Refining a nanobody against a Mor transcription activator domain

A methionine at the end of a helix marks this site on the Mor transcription activator domain-containing protein of Candidatus Hamiltonella defensa. Nearby lie a helical patch of proline and leucines, a loop with paired aspartates, and a strand bearing an arginine and a tyrosine.

The target sequence: MFKGGFILPNLLQEMTDVLGPALTYKLGQSMGGARVYVPKKIQADDPLGLLLGGQDAERLCAHYAGNVLDLPSKYFFRAVRNHHIRQEYHSGTLTGSRADHLALKYGLSRRQVLNVVRQQCHFD

The starting nanobody: DVQLQESGGGSVQAGGSLTLSCTASGLTYRLYYMGWYRQAPGKERELIATILPGGGPLYKDSVQGRFIITRDNTGDNTKSTVTLQMNRLKPEDTAVYYCNTRSADGSEETWGQGTRVTVSS

The two are predicted to dock like this:
């Protein structure tokens, strides 16, 4: 549950705890709002395999195989992503290298990361 | 049931372009992956391009930057057409190309009959 009156759907919180925020965002960016079946094994020629890559697909299957995930809207995934970017950015001592690290981790530009960090929390 | 009608294909010299089309009918309320697989002689079938249920395209590295997939829905939510524009074709692109639709919830999957593409040197 995130502060500021913003109530996070239970699935999104569970996904973030289990998969981490980066993989959770990767899935939500492309699939948010969809009901998504996770097969017992994601084959290399599966769209989820192409989207995630082998390592991330294996992690998804390890926790959710055989389930249909009722993904909340993309808005919630971006909100979680931004929350964790701000947390990770402000927890370190090297702000410049952290922006580059977070950019790589979340698939953003360095400028996009800095824009997120400079923006005040919007959760009232 | 979902029905697929494929068109396009044929023979072209290396460096040329072709456009494949796939019209899906009988779609339901579900969200779908829609895209193409291809199978070259003696090789396993591979996914090369897809439109995700959320609307964005994905490409296999071997076609990234050369192939463009787009989806165009009719005003009737029971039909959708996906188009694969294939540019700068190489002999290695020679294969049978299969349109595929799959519901995101895993309850439906349909394959096209296949469309032959031959790229000569």
């Amino acid at each position: 549950m995130f502060k500021g009156g913003f109530i996070l759907p239970n699935l999104l919180q569970e996904m973030t705890d289990v998969l981490g925020p980066a993989l959770t965002y990767k899935l939500g960016q492309s699939m948010g709002g969809a009901r998504v079946y996770v097969p017992k094994k994601i084959q290399a020629d599966d769209p989820l395999g192409l989207l995630l890559g082998g390592q991330d697909a294996e992690r998804l299957c390890a926790h959710y195989a055989g389930n249909v995930l009722d993904l909340p809207s993309k808005y919630f995934f971006r909100a979680v992503r931004n929350h964790h970017i701000r947390q990770e950015y402000h927890s370190g001592t090297l702000t410049g290298s952290r922006a580059d690290h977070l950019a790589l981790k979340y698939g953003l530009s360095r400028r996009q990361v800095l824009n997120v960090v400079r923006q005040q929390c919007h959760f009232d | 049931d979902v029905q697929l009608q494929e068109s396009g294909g044929g023979s072209v010299q290396a460096g040329g372009s072709l456009t494949l089309s796939c019209t899906a009918s009988g779609l339901t309320y579900r969200l779908y992956y829609m895209g193409w697989y291809r199978q070259a002689p003696g090789k396993e079938r591979e996914l090369i391009a897809t439109i995700l249920p959320g609307g964005g395209p994905l490409y296999k590295d071997s076609v990234q930057g050369r192939f463009i997939i787009t989806r165009d829905n009719t005003g009737d939510n029971t039909k959708s057409t996906v188009t694969l524009q294939m540019n700068r074709l190489k002999p290695e692109d020679t294969a049978v190309y299969y349109c595929n639709t799959r519901s995101a919830d895993g309850s439906e999957e349909t394959w096209g009959q296949g469309t032959r593409v031959t790229v000569s040197s």

Nothing here has been tested at the bench: structures and effects on binding are all computed. Numbering runs sequentially along each chain and follows no antibody scheme.

At the start, CDR1 and CDR2 meet that methionine, Met31, the framework lies against target Asp45, Pro47 and Leu50, and CDR3 follows the target strand from Arg35 to Tyr37. Each step mutates the template, meaning the best design so far.

Step 1. Leu31 to Asp and Tyr33 to Phe, both in CDR1, improve the modelled interface and enter the template. Position 31 still touches target Ala34, and the ring at 33 still rests against target Met31 and Pro47. Shedding a hydroxyl may suit that nonpolar surface, but the unchanged contacts single out neither mutation.

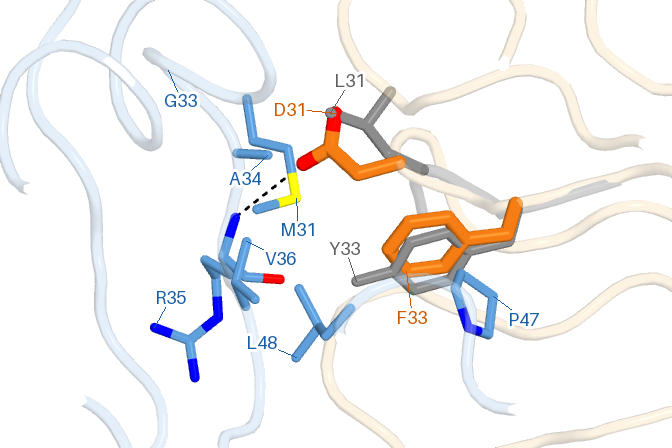
Tyr33 to Phe and Leu31 to Asp, with old side chains gray, new ones orange, and target residues, including Met31, Ala34 and Pro47, blue. In every panel, a dashed line is a polar contact in that particular model; a bond that most other predictions lack is treated as absent in the text.

Step 2. With Leu58 to Met in CDR2 and Ala104 to Glu in CDR3, the modelled interface deteriorates sharply, so the template stands. Methionine leaves target Leu50 for Ser30 and Met31, while glutamate trades target Val36 for Arg35. Binder Pro53 and Gly54 lose contacts with the target helix, suggesting that the longer side chains unsettle CDR2.

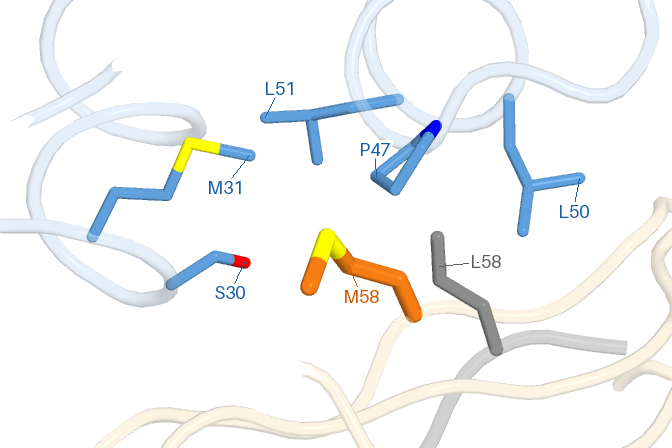
Leu58 to Met, with target Ser30, Met31, Leu50 and Leu51.

Step 3. Leu58 to Ala comes with Gly106 to Ser in CDR3, and the modelled interface improves; both are kept. Alanine retains target Leu50 and cedes Leu51 to binder Leu52, while Ser106 has no lasting contact. Binder Arg30 and Lys60 now reach target Arg35 and Leu50, respectively. A smaller residue at 58 may let its neighbours settle, though serine could also stiffen CDR3.

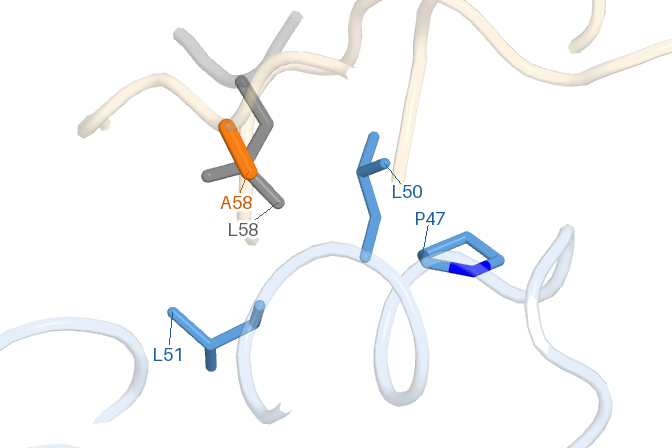
Leu58 to Ala beside target Pro47, Leu50 and Leu51.

Step 4. Arg30 to Leu in CDR1 and Pro53 to Glu in CDR2 make the modelled interface deteriorate badly, and are dropped. Arginine's hydrogen bond to the target Gly33 backbone and its contact with Arg35 disappear, as does proline's fit against target Met31 and Ala34. Neither replacement finds a partner, so either loss could be responsible.

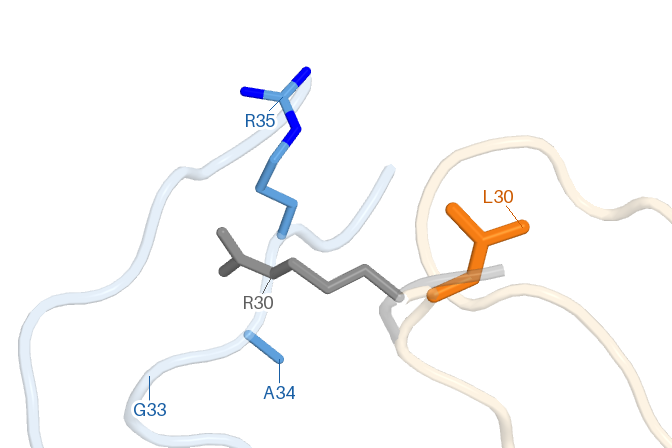
Arg30 to Leu near target Gly33, Ala34 and Arg35.

Step 5. After Arg102 to Tyr and Asp105 to Tyr in CDR3, the modelled interface deteriorates, leaving the template unchanged. Tyr102 keeps target Pro47, and Tyr105 lies against target Arg35 and Val68, but the salt bridges to target Asp46 and Arg35 are gone. Aromatic contact apparently does not repay the lost charge pairing.

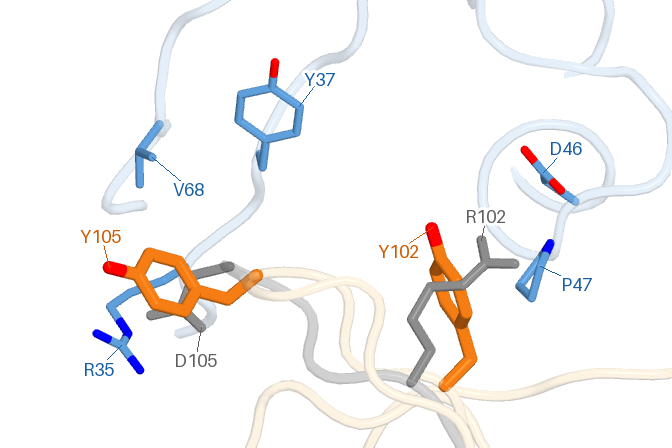
Arg102 to Tyr and Asp105 to Tyr, with target Arg35, Asp46, Pro47 and Val68.

Step 6. Phe33 to Tyr is paired with Glu109 to Arg in CDR3; the modelled interface deteriorates steeply, and neither stays. Unlike the glutamate, Arg109 forms a salt bridge with target Asp45, but the nanobody shifts. The ring at 33 exchanges target Met31 for Leu51, and binder Arg30 and Asp31 lose strand contacts. The new bridge may come at CDR1's expense.

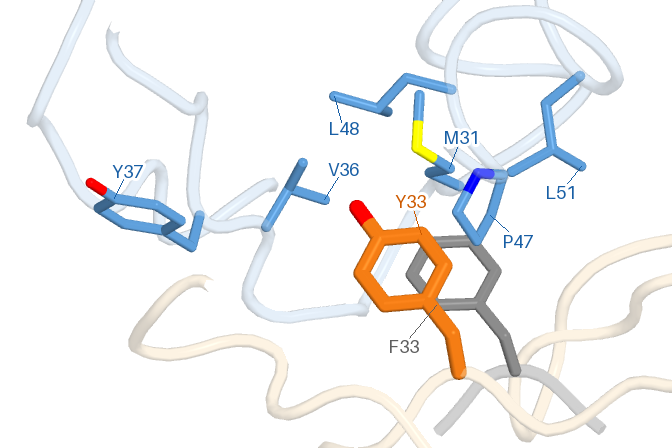
Phe33 to Tyr among target Met31, Pro47, Leu48 and Leu51.

Step 7. With Arg30 to Leu and, in CDR3, Ser107 to Gly, the modelled interface deteriorates greatly, and the template holds. Position 107 only grazes target Tyr37 either way. Leu30 gives up target Gly33 and Arg35, and neighbouring Asp31 also loses its hold on the strand, making removal of the arginine the likelier cause.

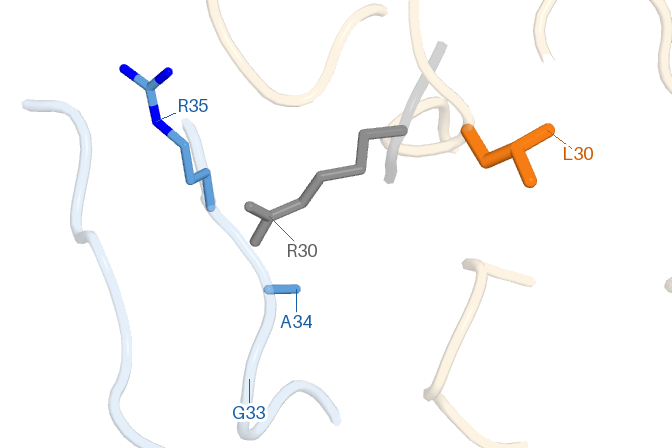
Arg30 to Leu alongside target Gly33, Ala34 and Arg35.

Step 8. Asp105 to Asn and Ser107 to Arg leave the modelled interface about level and are not adopted. Asparagine stays against target Arg35 without the salt bridge, while Arg107 leans on target Tyr37 and pairs with Asp46. One charge pair may be compensating for the other.

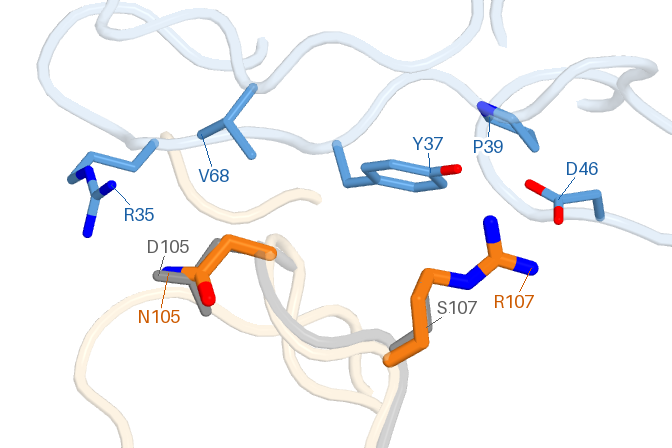
Asp105 to Asn and Ser107 to Arg, with target Arg35, Tyr37 and Asp46.

Step 9. Under Asp105 to Phe and Ser107 to Val, the modelled interface deteriorates severely, and both are discarded. Phenylalanine touches target Arg35 but cannot form the salt bridge, and valine offers no substitute. Binder Arg30 and Asp31 also lose strand contacts, perhaps because the ring disturbs the target arginine that both loops share.

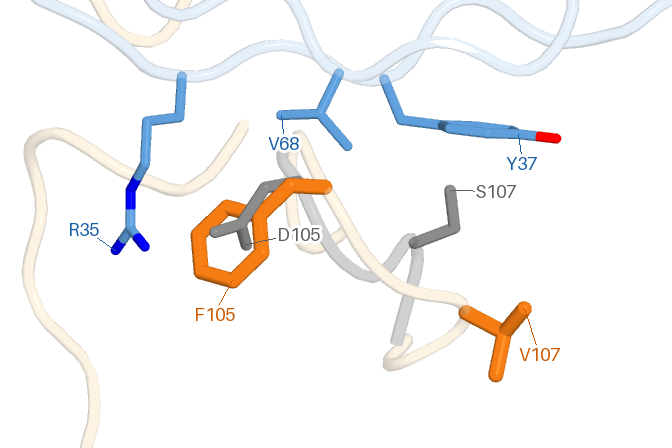
Asp105 to Phe and Ser107 to Val beside target Arg35, Tyr37 and Val68.

Step 10. Thr50 to Arg in CDR2, with Asp105 to His, makes the modelled interface deteriorate heavily; the template remains. The nanobody docks differently, with position 50 leaving target Pro47 for a salt bridge to Glu14, and position 105 leaving target Arg35 for Asp70. A long, charged side chain probably fits poorly where the threonine sits.

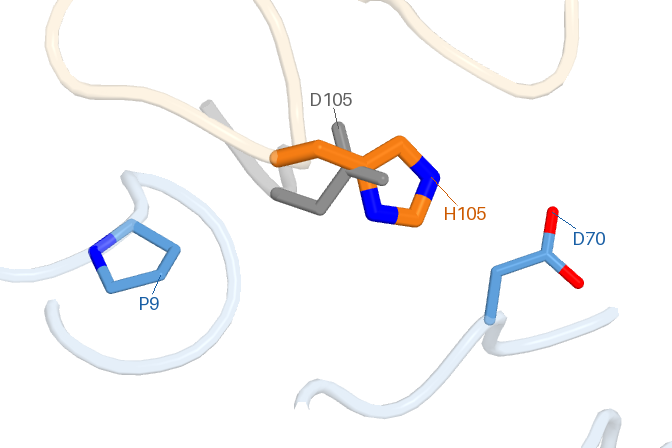
Asp105 to His near target Pro9 and Asp70, with the old binder laid onto the new pose.

Step 11. Given Arg30 to Tyr and Ala104 to Tyr, the modelled interface deteriorates sharply, and neither is kept. Tyr30 loses the arginine's contacts. Tyr104 spreads over target Arg35, Val36, Tyr37 and Val68, yet lacks alanine's backbone hydrogen bond to target Tyr37. Broader side-chain contact seems a poor exchange for bonds to the strand.

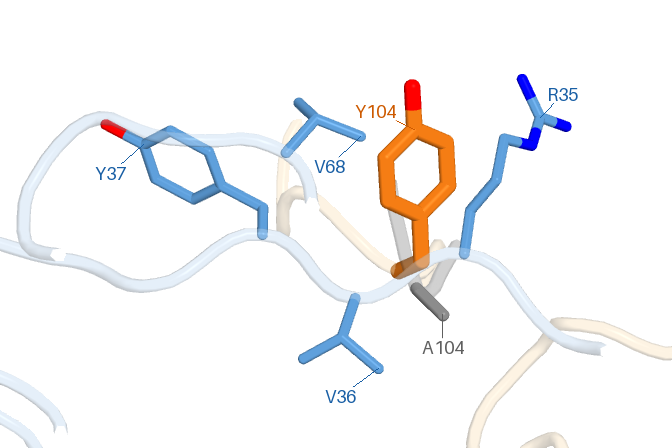
Ala104 to Tyr, with target Arg35, Val36, Tyr37 and Val68.

Step 12. Asp31 to Ala accompanies Tyr59 to Pro in CDR2, and the modelled interface deteriorates badly, so both are dropped. Alanine loses the hydrogen bond to the target Arg35 backbone, binder Arg30 lets go of the strand, and binder Asp105 swaps its salt bridge for a backbone bond. Position 59 merely skims target Leu50 before and after, but proline could distort the binder's backbone, so the cause stays open.

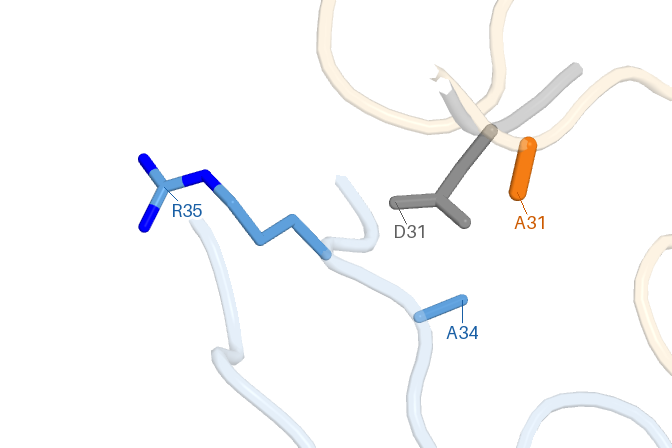
Asp31 to Ala next to target Ala34 and Arg35.

Step 13. With Leu52 to Tyr and Pro57 to Ile in CDR2, the modelled interface improves, and both join the template. Tyrosine keeps leucine's contacts with target Ser30 and Leu51, adds Met31 and Pro47, and hydrogen-bonds to the target backbone at Pro47 and Leu51. Binder Gly55 and Gly56 gain backbone bonds to target Ser30. Ile57 has no regular partner, though removing proline may free the loop to make those bonds.

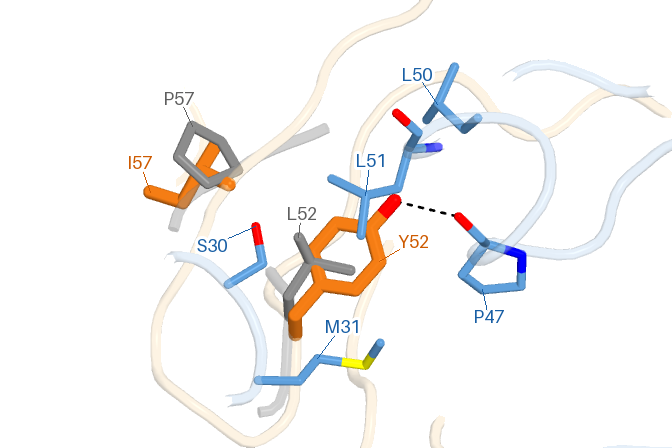
Leu52 to Tyr and Pro57 to Ile, with target Ser30, Met31, Pro47 and Leu51.

Step 14. Ala58 to Val and Ala104 to Asp cause the modelled interface to deteriorate severely and are set aside. In the template, Ala58 touches target Leu50 and Ala104 bonds to the target Tyr37 backbone. The variant cannot be placed reliably, so crowding at these positions is only a guess.

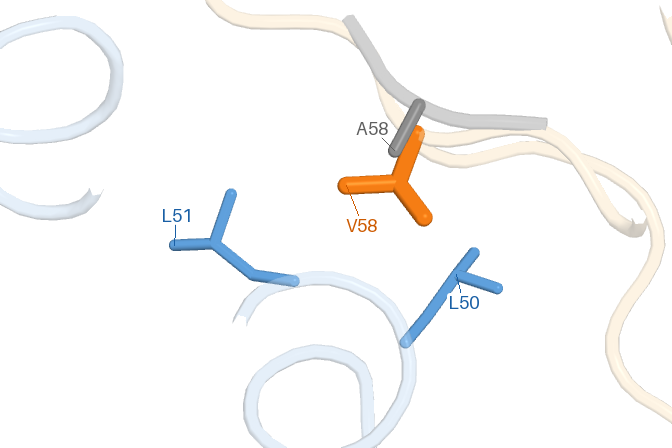
Ala58 to Val near target Leu50 and Leu51, with the variant laid onto the earlier design's pose.

Step 15. After Asp31 to Lys and Thr50 to Val, the modelled interface holds roughly steady, and the template is retained. Lysine loses the bond to the target Arg35 backbone and only brushes Ala34, while valine meets target Pro47 more fully than threonine does. Either the effects cancel or the aspartate matters less than its contacts suggest.

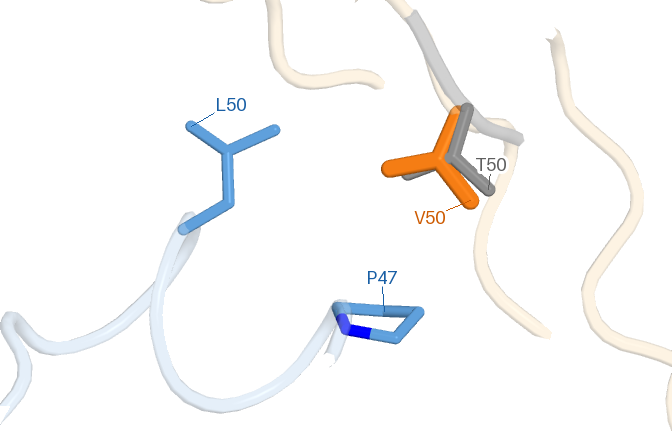
Thr50 to Val beside target Pro47 and Leu50.

Step 16. Tyr52 to Trp and Ala104 to Tyr make the modelled interface deteriorate greatly, and neither goes forward. Tryptophan still covers target Met31, Pro47 and Leu51, but without tyrosine's hydrogen bonds, and Tyr104 again forfeits the backbone bond to target Tyr37. Extra bulk at either position may prevent close polar pairing.

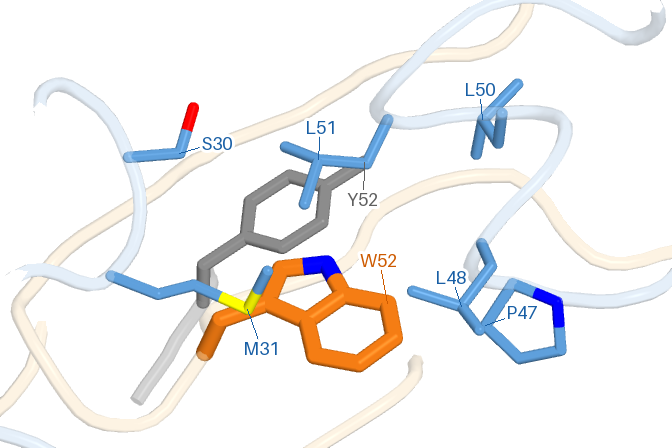
Tyr52 to Trp among target Met31, Pro47, Leu48 and Leu51.

Step 17. With Arg30 to Thr and Phe33 to Trp, the modelled interface deteriorates steeply, and the template stands. Threonine loses target Gly33 and Arg35. Tryptophan adds target Leu48 to phenylalanine's contacts, but binder Gly54 loses its backbone bond to target Ser30. The missing arginine is again a plausible cause, although the larger ring may contribute.

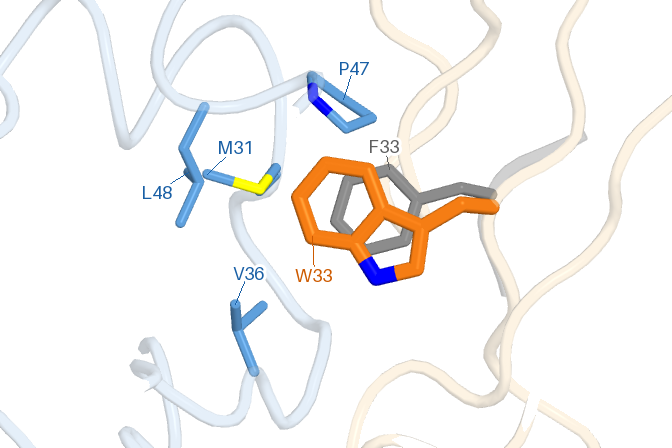
Phe33 to Trp, with target Met31, Val36, Pro47 and Leu48.

The best design is the template from step 13, carrying Leu31 to Asp, Tyr33 to Phe, Leu52 to Tyr, Pro57 to Ile, Leu58 to Ala and Gly106 to Ser. Its modelled interface is greatly improved over the start and is predicted with confidence.

Its sequence: DVQLQESGGGSVQAGGSLTLSCTASGLTYRDYFMGWYRQAPGKERELIATIYPGGGIAYKDSVQGRFIITRDNTGDNTKSTVTLQMNRLKPEDTAVYYCNTRSADSSEETWGQGTRVTVSS

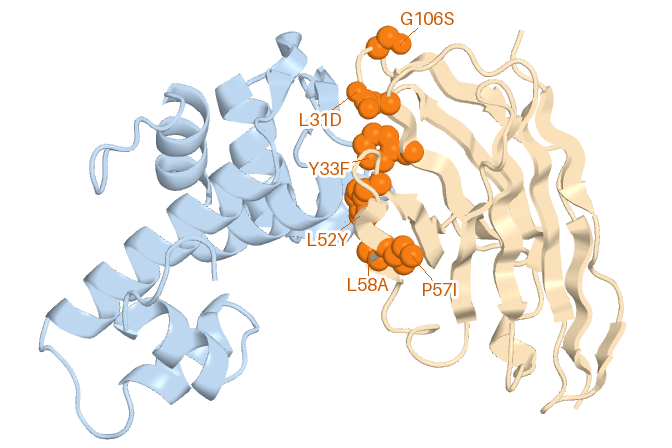
The final complex, with the target pale blue, the binder pale orange, and side chains that differ from the start as orange spheres.

The predictions favor a binder that covers the target's Met31, Pro47, Leu50 and Leu51 patch while hydrogen-bonding to the backbone around it. On the nanobody, that means Phe33 and Tyr52 as aromatic anchors, nonpolar support from Leu47 and Pro53, a small residue at 58, and glycines 54 to 56 against target Ser30. Along the strand, they favor binder Arg30, despite its like-charged neighbour, target Arg35, and a compact Ala104 whose backbone pairs with target Tyr37. Binder Arg102 and Asp105 complement target Asp46 and Arg35, although Asn105 is tolerated alongside Arg107, as is Lys31 alongside Val50.

They disfavor replacing binder Arg30, enlarging Ala58 or Ala104, and placing tryptophan at 33 or 52, arginine at 50, or an aromatic ring at 105. Because the mutations all come in pairs, each preference is an inference, firmest at 30, 104 and 105, where the pattern recurs with different partners.